# Interface mutations in a minibinder against a bacterial four helix bundle protein

The target was a four helix bundle protein from bacteria.

Target sequence: MEQETGRNIADRLIDFAVGVIDLSEVLPSSFLGNHIGCQITRSATSAGANYEEARGAESKADFIHKLGVALKELKESRYWLKLISKTKICKTDTKIAVLQGECEELCAIIGKSIITTKR

Starting minibinder sequence: SEEFEALRRRYERYAPRVTTLEELLELLMGFQEFEQRASFTPAEQAAFEAMLDALAEAYRAIQAREQQ

The predicted pose of the binder on its target:
């Protein structure tokens, strides 16, 4: 609640992964498009999975670790989104910007959760 | 920062030599680890973005040549 202003984070991570999957399906069937599509799909879905594992963590240290992995995967997704935008391999500027904005917010939320938990 | 100067040296050494999409992808993959860092100053972050812009332009040039 204190760090979230709407839907729960698990649902937002699922929606982010779905948006990434949809984006990957419109990437060109080229060397770079196939590589980025594969990588961003893996990282975006992994972020959500690791967040769910954090919710079931057996200790504070395990929780922090799982959130750290989720954050790492979101930062990888952020890099691939940035690259898609800069290389212009896809003409869907509005969808990319929405995903970039959500990715930044999720990174900030999970990063703050890690800091808060360590207190 | 030492991390940024390492990135700049890598860019200056390898970017002019890139001639294939495979080489470009390898260089772009090597830059991913710097996206995961939070240590860049605003000026360093801007320079990193400029390097990525230049590599994106190289991508388009290589792609156009290979589709000729």
């Amino acid at each position: 609640m204190e760090q979230e202003t709407g839907r729960n984070i698990a649902d937002r991570l699922i929606d982010f992964a779905v948006g990434v999957i949809d984006l990957s399906e419109v990437l060109p069937s080229s060397f770079l498009g196939n590589h980025i599509g594969c990588q961003i799909t893996r990282s975006a879905t992994s972020a959500g999975a690791n967040y769910e594992e954090a919710r079931g963590a057996e200790s504070k240290a395990d929780f922090i670790h799982k959130l750290g992995v989720a954050l790492k995967e979101l930062k990888e997704s952020r890099y691939w989104l940035k690259l898609i935008s800069k290389t212009k391999i896809c003409k869907t500027d509005t969808k990319i910007a929405v995903l970039q904005g959500e990715c930044e917010e999720l990174c900030a939320i999970i990063g703050k959760s890690i800091i808060t938990t360590k207190r | 920062s030492e991390e940024f100067e390492a990135l700049r040296r890598r860019y200056e050494r390898y970017a002019p030599r890139v001639t294939t999409l495979e080489e470009l992808l390898e260089l772009l993959m090597g830059f991913q680890e710097f996206e995961q860092r939070a240590s860049f100053t605003p000026a360093e972050q801007a320079a990193f973005e400029a390097m990525l812009d230049a590599l994106a332009e190289a991508y388009r040039a290589i792609q156009a040549r290979e589709q000729q």

All structures and outcomes came from comparing predicted complexes, and none was measured.

## 1. L25P

Predicted affinity fell sharply with L25P, in helix 2 of the binder. Leucine had rested against target F31 and H35, whereas proline reached only H35. Proline also lacks a backbone NH for helical hydrogen bonding, so helix strain may have compounded the lost contact.

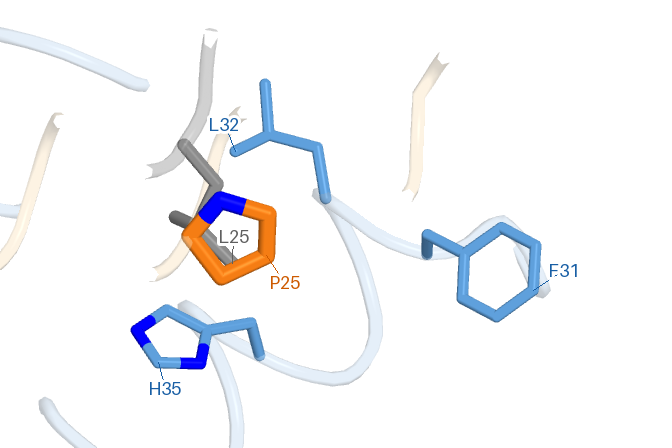
L25P beside target F31, L32 and H35, with the old side chain in gray, the new one in orange and target residues in blue. In every panel, a dashed line is a polar contact in that particular model; the description keeps to bonds found in a majority of the models.

## 2. L21D/L52R

The L21D/L52R candidate scored far below the starting design. Binder L21 in helix 2 had grazed target F31, and L52 in helix 3 had lain against target Y79, K82 and K86. The mutant could not be placed reliably. An arginine beside two lysines may have been repelled, but neither mutation was tested alone.

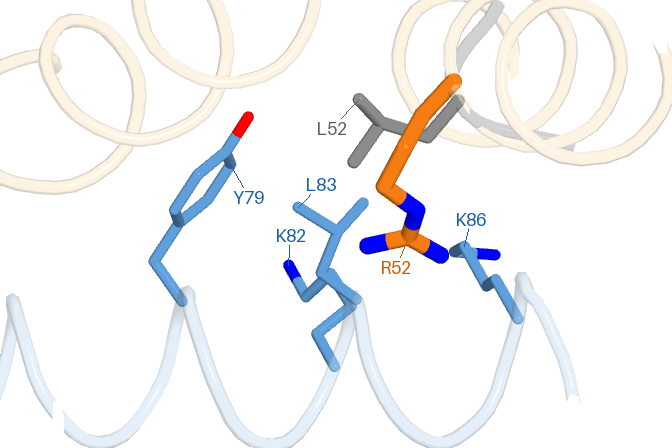
L52R, overlaid on the earlier design's pose, with target Y79, K82, L83 and K86.

## 3. M29E

The modelled interface improved with M29E in helix 2. Methionine had simply leaned on target H35, while glutamate hydrogen-bonded to it and reached target W80. These gains apparently outweighed losses at binder E35, which gave up its salt bridge to target R78 and its contact with target Y79. This candidate became the current lead.

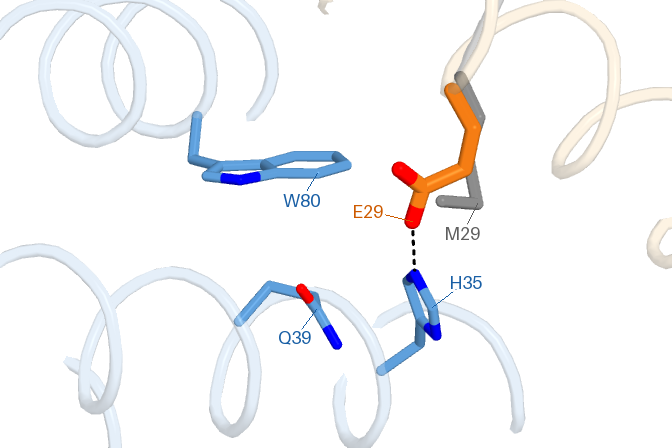
M29E with target H35, Q39 and W80.

## 4. L21F

L21F was predicted to be deleterious relative to the current lead. Both side chains touched target F31, so the contacts did not explain the decline. Two aromatic rings can pair favorably, but here the larger residue found no additional partner.

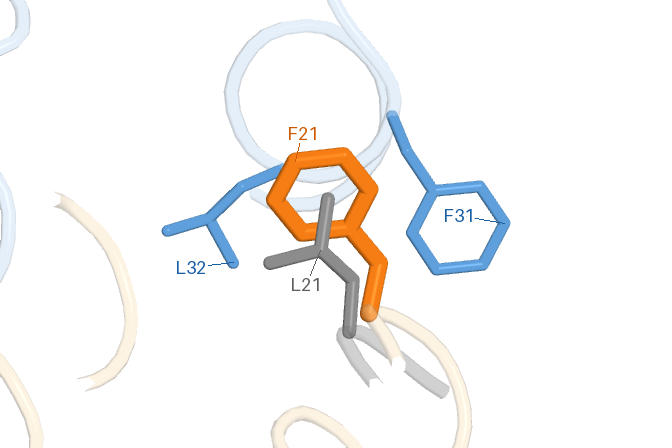
L21F near target F31 and L32.

## 5. F48L/E49Q

The helix 3 pair F48L/E49Q was predicted to destabilize the complex severely. In the current lead, F48 contacted target Y79, and E49 formed salt bridges with target K82 and K86. The mutant had no dependable binding orientation. Losing the aromatic ring, the negative charge or both could have been responsible.

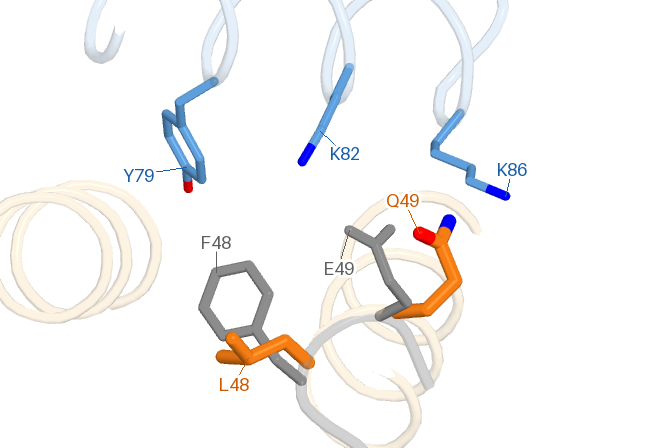
F48L/E49Q with target Y79, K82 and K86.

## 6. V18A

With V18A, in a binder loop, the candidate scored below the current lead. Neither residue touched the target consistently, and the one change elsewhere, added packing between binder E29 and target H35, did not account for the result. Valine may have supported the binder's own fold.

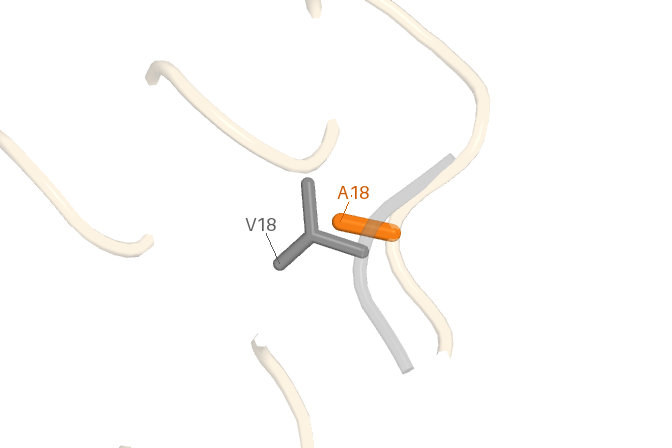
V18A, with no target residue near enough to be drawn.

## 7. Q32Y

The modelled interface deteriorated greatly with Q32Y in helix 2. Tyrosine kept glutamine's contacts with target E76 and Y79 and added a hydrogen bond to E76, so the contacts gave no reason for the drop. The rigid, bulky ring may have fitted this site poorly.

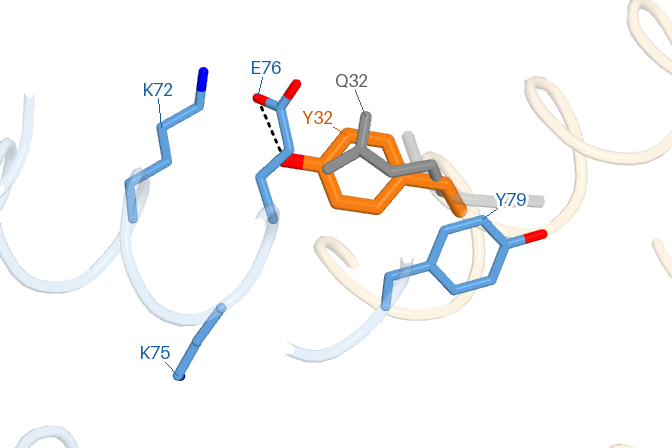
Q32Y among target K72, K75, E76 and Y79.

## 8. L21F/Q32M

Predicted affinity fell steeply with L21F/Q32M. Binder F21 stayed against target F31, M32 added target W80 to its contacts with E76 and Y79, and binder E35 regained target Y79. Because L21F alone had cost less, methionine probably contributed, perhaps by placing a nonpolar group beside the acidic E76.

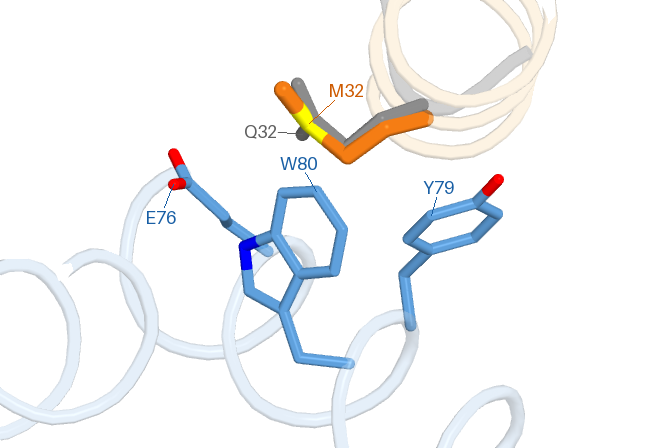
Q32M with target E76, Y79 and W80.

## 9. L21V/E22D

L21V/E22D, which shortened two adjacent helix 2 side chains, was predicted to be deleterious. Both positions contacted target F31 before and after. The shorter residues may have covered its ring less fully, although their separate effects were unresolved.

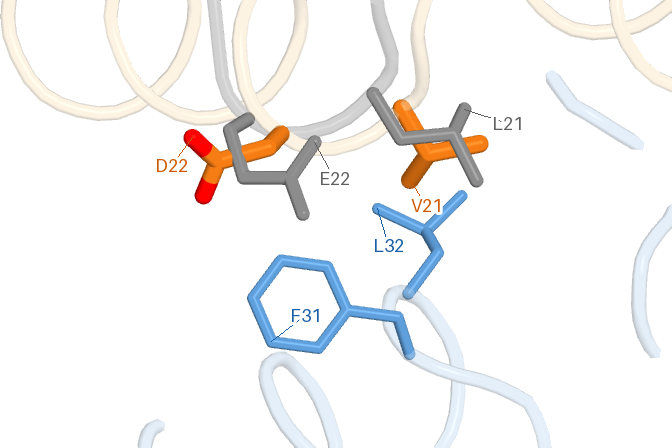
L21V/E22D beside target F31 and L32.

## 10. L21Q/L25V

Predicted affinity rose with L21Q/L25V. Binder Q21 stayed against target F31 and added hydrogen bonds to the backbone of target F31 and L32, which a leucine side chain cannot make. Binder V25 retained target F31 and H35 and picked up L32, while binder E29 settled against H35. Either mutation, or both, could have supplied the benefit. The pair joined M29E in the current lead.

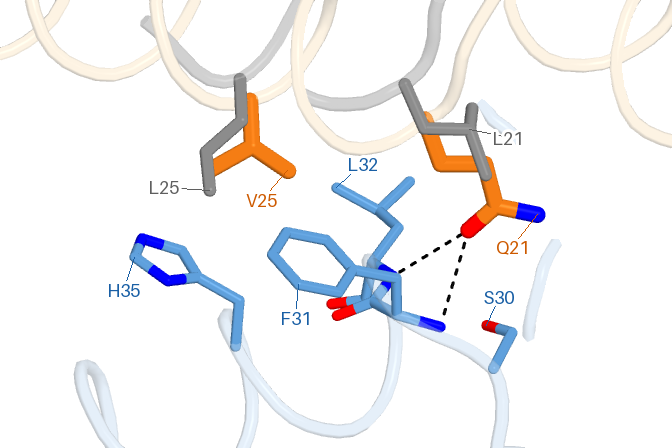
L21Q/L25V with target S30, F31, L32 and H35.

## 11. R60K

R60K, in helix 3, was predicted to be neutral. Arginine had donated a hydrogen bond to the backbone of target K86, whereas lysine only brushed target K86 and T87. That bond therefore seemed to contribute little. The current lead kept R60.

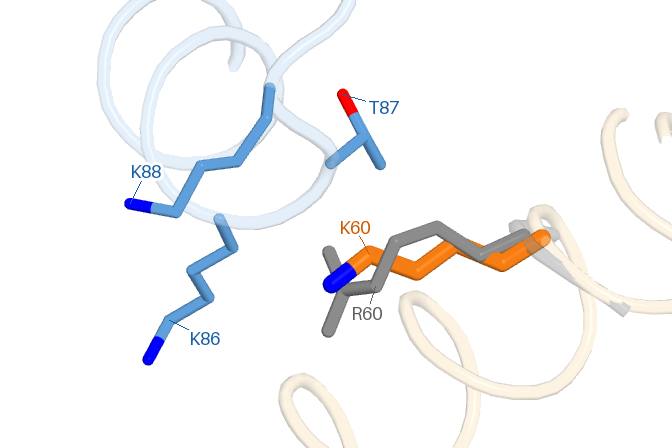
R60K near target K86, T87 and K88.

## 12. V25S/Q36D

The helix 2 candidate V25S/Q36D scored below the current lead. Serine lost valine's contact with target L32. Aspartate exchanged glutamine's hydrogen bond to the target K72 backbone for salt bridges with target K75 and R78, and binder E35 recovered its interactions with target R78 and Y79. The added ion pairs apparently failed to offset the reduced hydrophobic packing, the lost hydrogen bond or both.

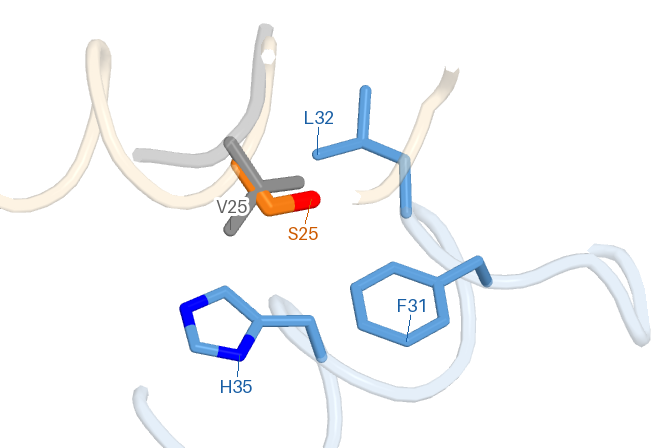
V25S with target F31, L32 and H35.

## 13. L52P

L52P was predicted to be strongly deleterious. Leucine had sat against target Y79 and K86, and with proline the binder's placement became uncertain. Proline probably distorted helix 3 as well as removing a sizeable hydrophobic side chain.

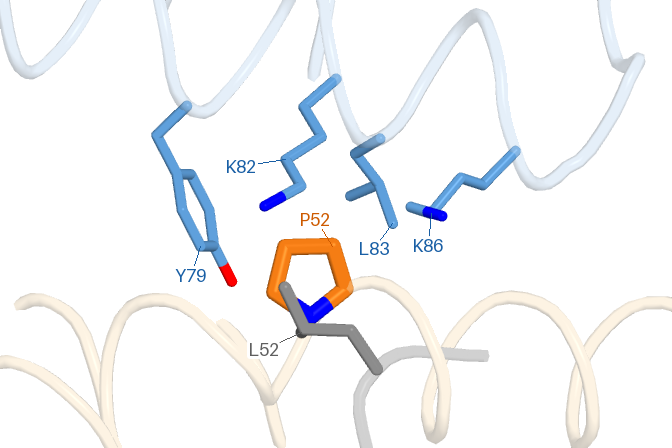
L52P with target Y79, K82, L83 and K86.

## 14. Q21K

The modelled interface deteriorated with Q21K. Lysine still touched target F31, but the hydrogen bonds to the target F31 and L32 backbone disappeared, as did binder V25's contact with L32. This suggested that the glutamine amide mattered, and that a long polar side chain alone was insufficient.

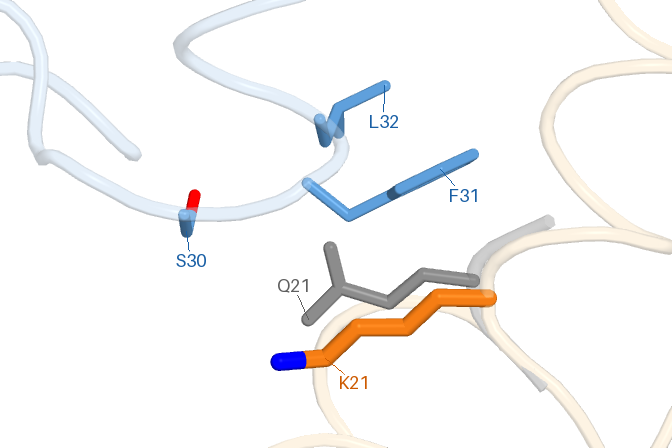
Q21K beside target S30, F31 and L32.

## 15. Q32K

Q32K was predicted to stabilize the complex. Lysine preserved the contacts with target E76 and Y79, reached target W80 and formed a salt bridge with E76. Binder E35 also regained a backbone hydrogen bond and a salt bridge with target R78, along with its Y79 contact. Methionine had reached W80 too, so the positive charge was the likelier advantage. Q32K was carried into the current lead.

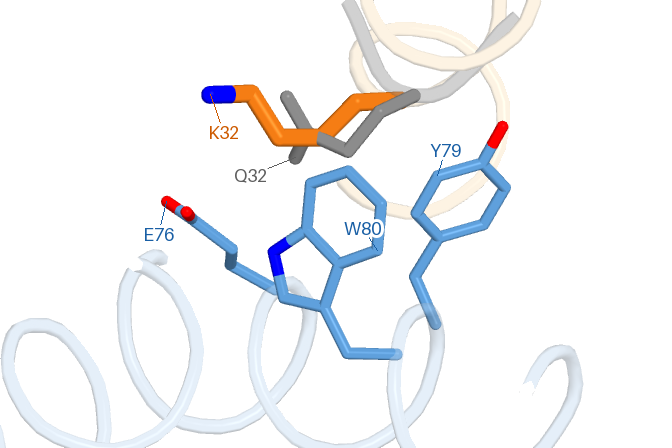
Q32K with target E76, Y79 and W80.

## 16. K32A/Q67A

Predicted affinity fell with K32A/Q67A. Binder A32 kept only target Y79, losing W80 and the E76 salt bridge. Binder Q36 switched its hydrogen bond from the target K72 backbone to E76, binder F48 gained target Y79, and binder L52 lost target L83. The backbone hydrogen bond between binder E35 and target R78 also vanished. Position 67 in helix 3 made no persistent target contact, making K32A the more plausible cause, though it was not isolated.

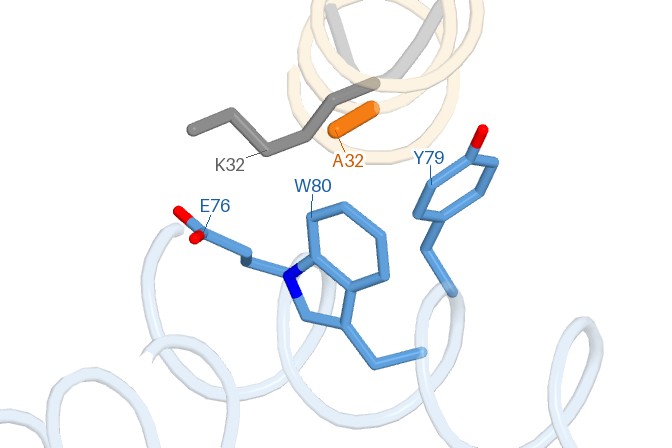
K32A with target E76, Y79 and W80.

## 17. E35A

E35A, in helix 2, was predicted to destabilize the complex. Glutamate had formed salt bridges with target R78 and K82, made a backbone hydrogen bond to R78 and lain against target Y79. Alanine merely skimmed Y79. Binder Q36 and L52 lost target K75 and L83, respectively, although binder F48 gained Y79. An acidic side chain appeared to suit this basic patch.

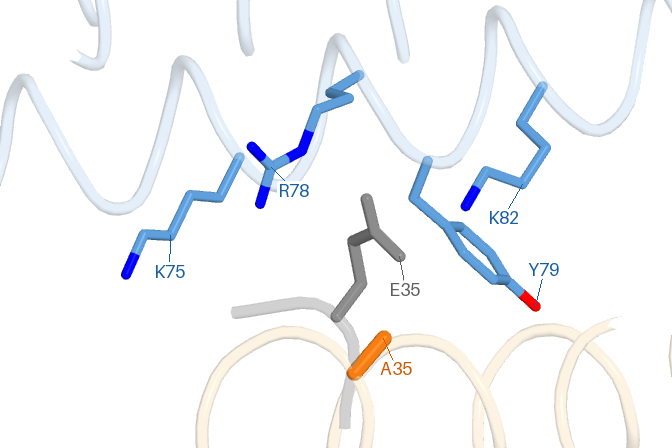
E35A among target K75, R78, Y79 and K82.

## Final design and target preferences

The best design carried L21Q/L25V/M29E/Q32K. It scored far above the starting design, and its interface was predicted with confidence.

Final sequence: SEEFEALRRRYERYAPRVTTQEELVELLEGFKEFEQRASFTPAEQAAFEAMLDALAEAYRAIQAREQQ

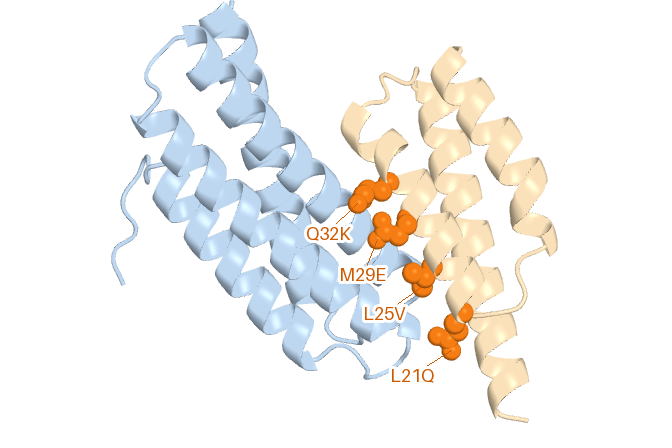
The final complex, with the target in pale blue, the binder in pale orange and side chains that differ from the start as orange spheres.

Binder helices 2 and 3 carried the modelled interface. Around target F31, L32 and H35, the predictions favored binder Q21 together with a compact hydrophobic V25, although Q21's hydrogen bonds were not evident in the final model. Further along helix 2, they favored a hydrogen-bonding E29 facing target H35, a flexible, positive K32 facing target E76, and an acidic E35 facing target R78 and K82.

On helix 3, the favored design retained a hydrophobic L52 against target Y79, L83 and K86, an acidic E49 against target K82 and K86, and the neighboring F48. Binder L28, D53, A56 and Y59 also made contacts but were never varied, while position 60 tolerated lysine.

The predictions disfavored proline at binder positions 25 and 52, phenylalanine or lysine at 21, tyrosine and probably methionine or alanine at 32, and alanine at 18 or 35. L21D/L52R, F48L/E49Q, L21V/E22D and V25S/Q36D were disfavored as pairs. Overall, the predictions favored intact helices, with hydrophobic packing preserved and each polar side chain matched to its partner on the target.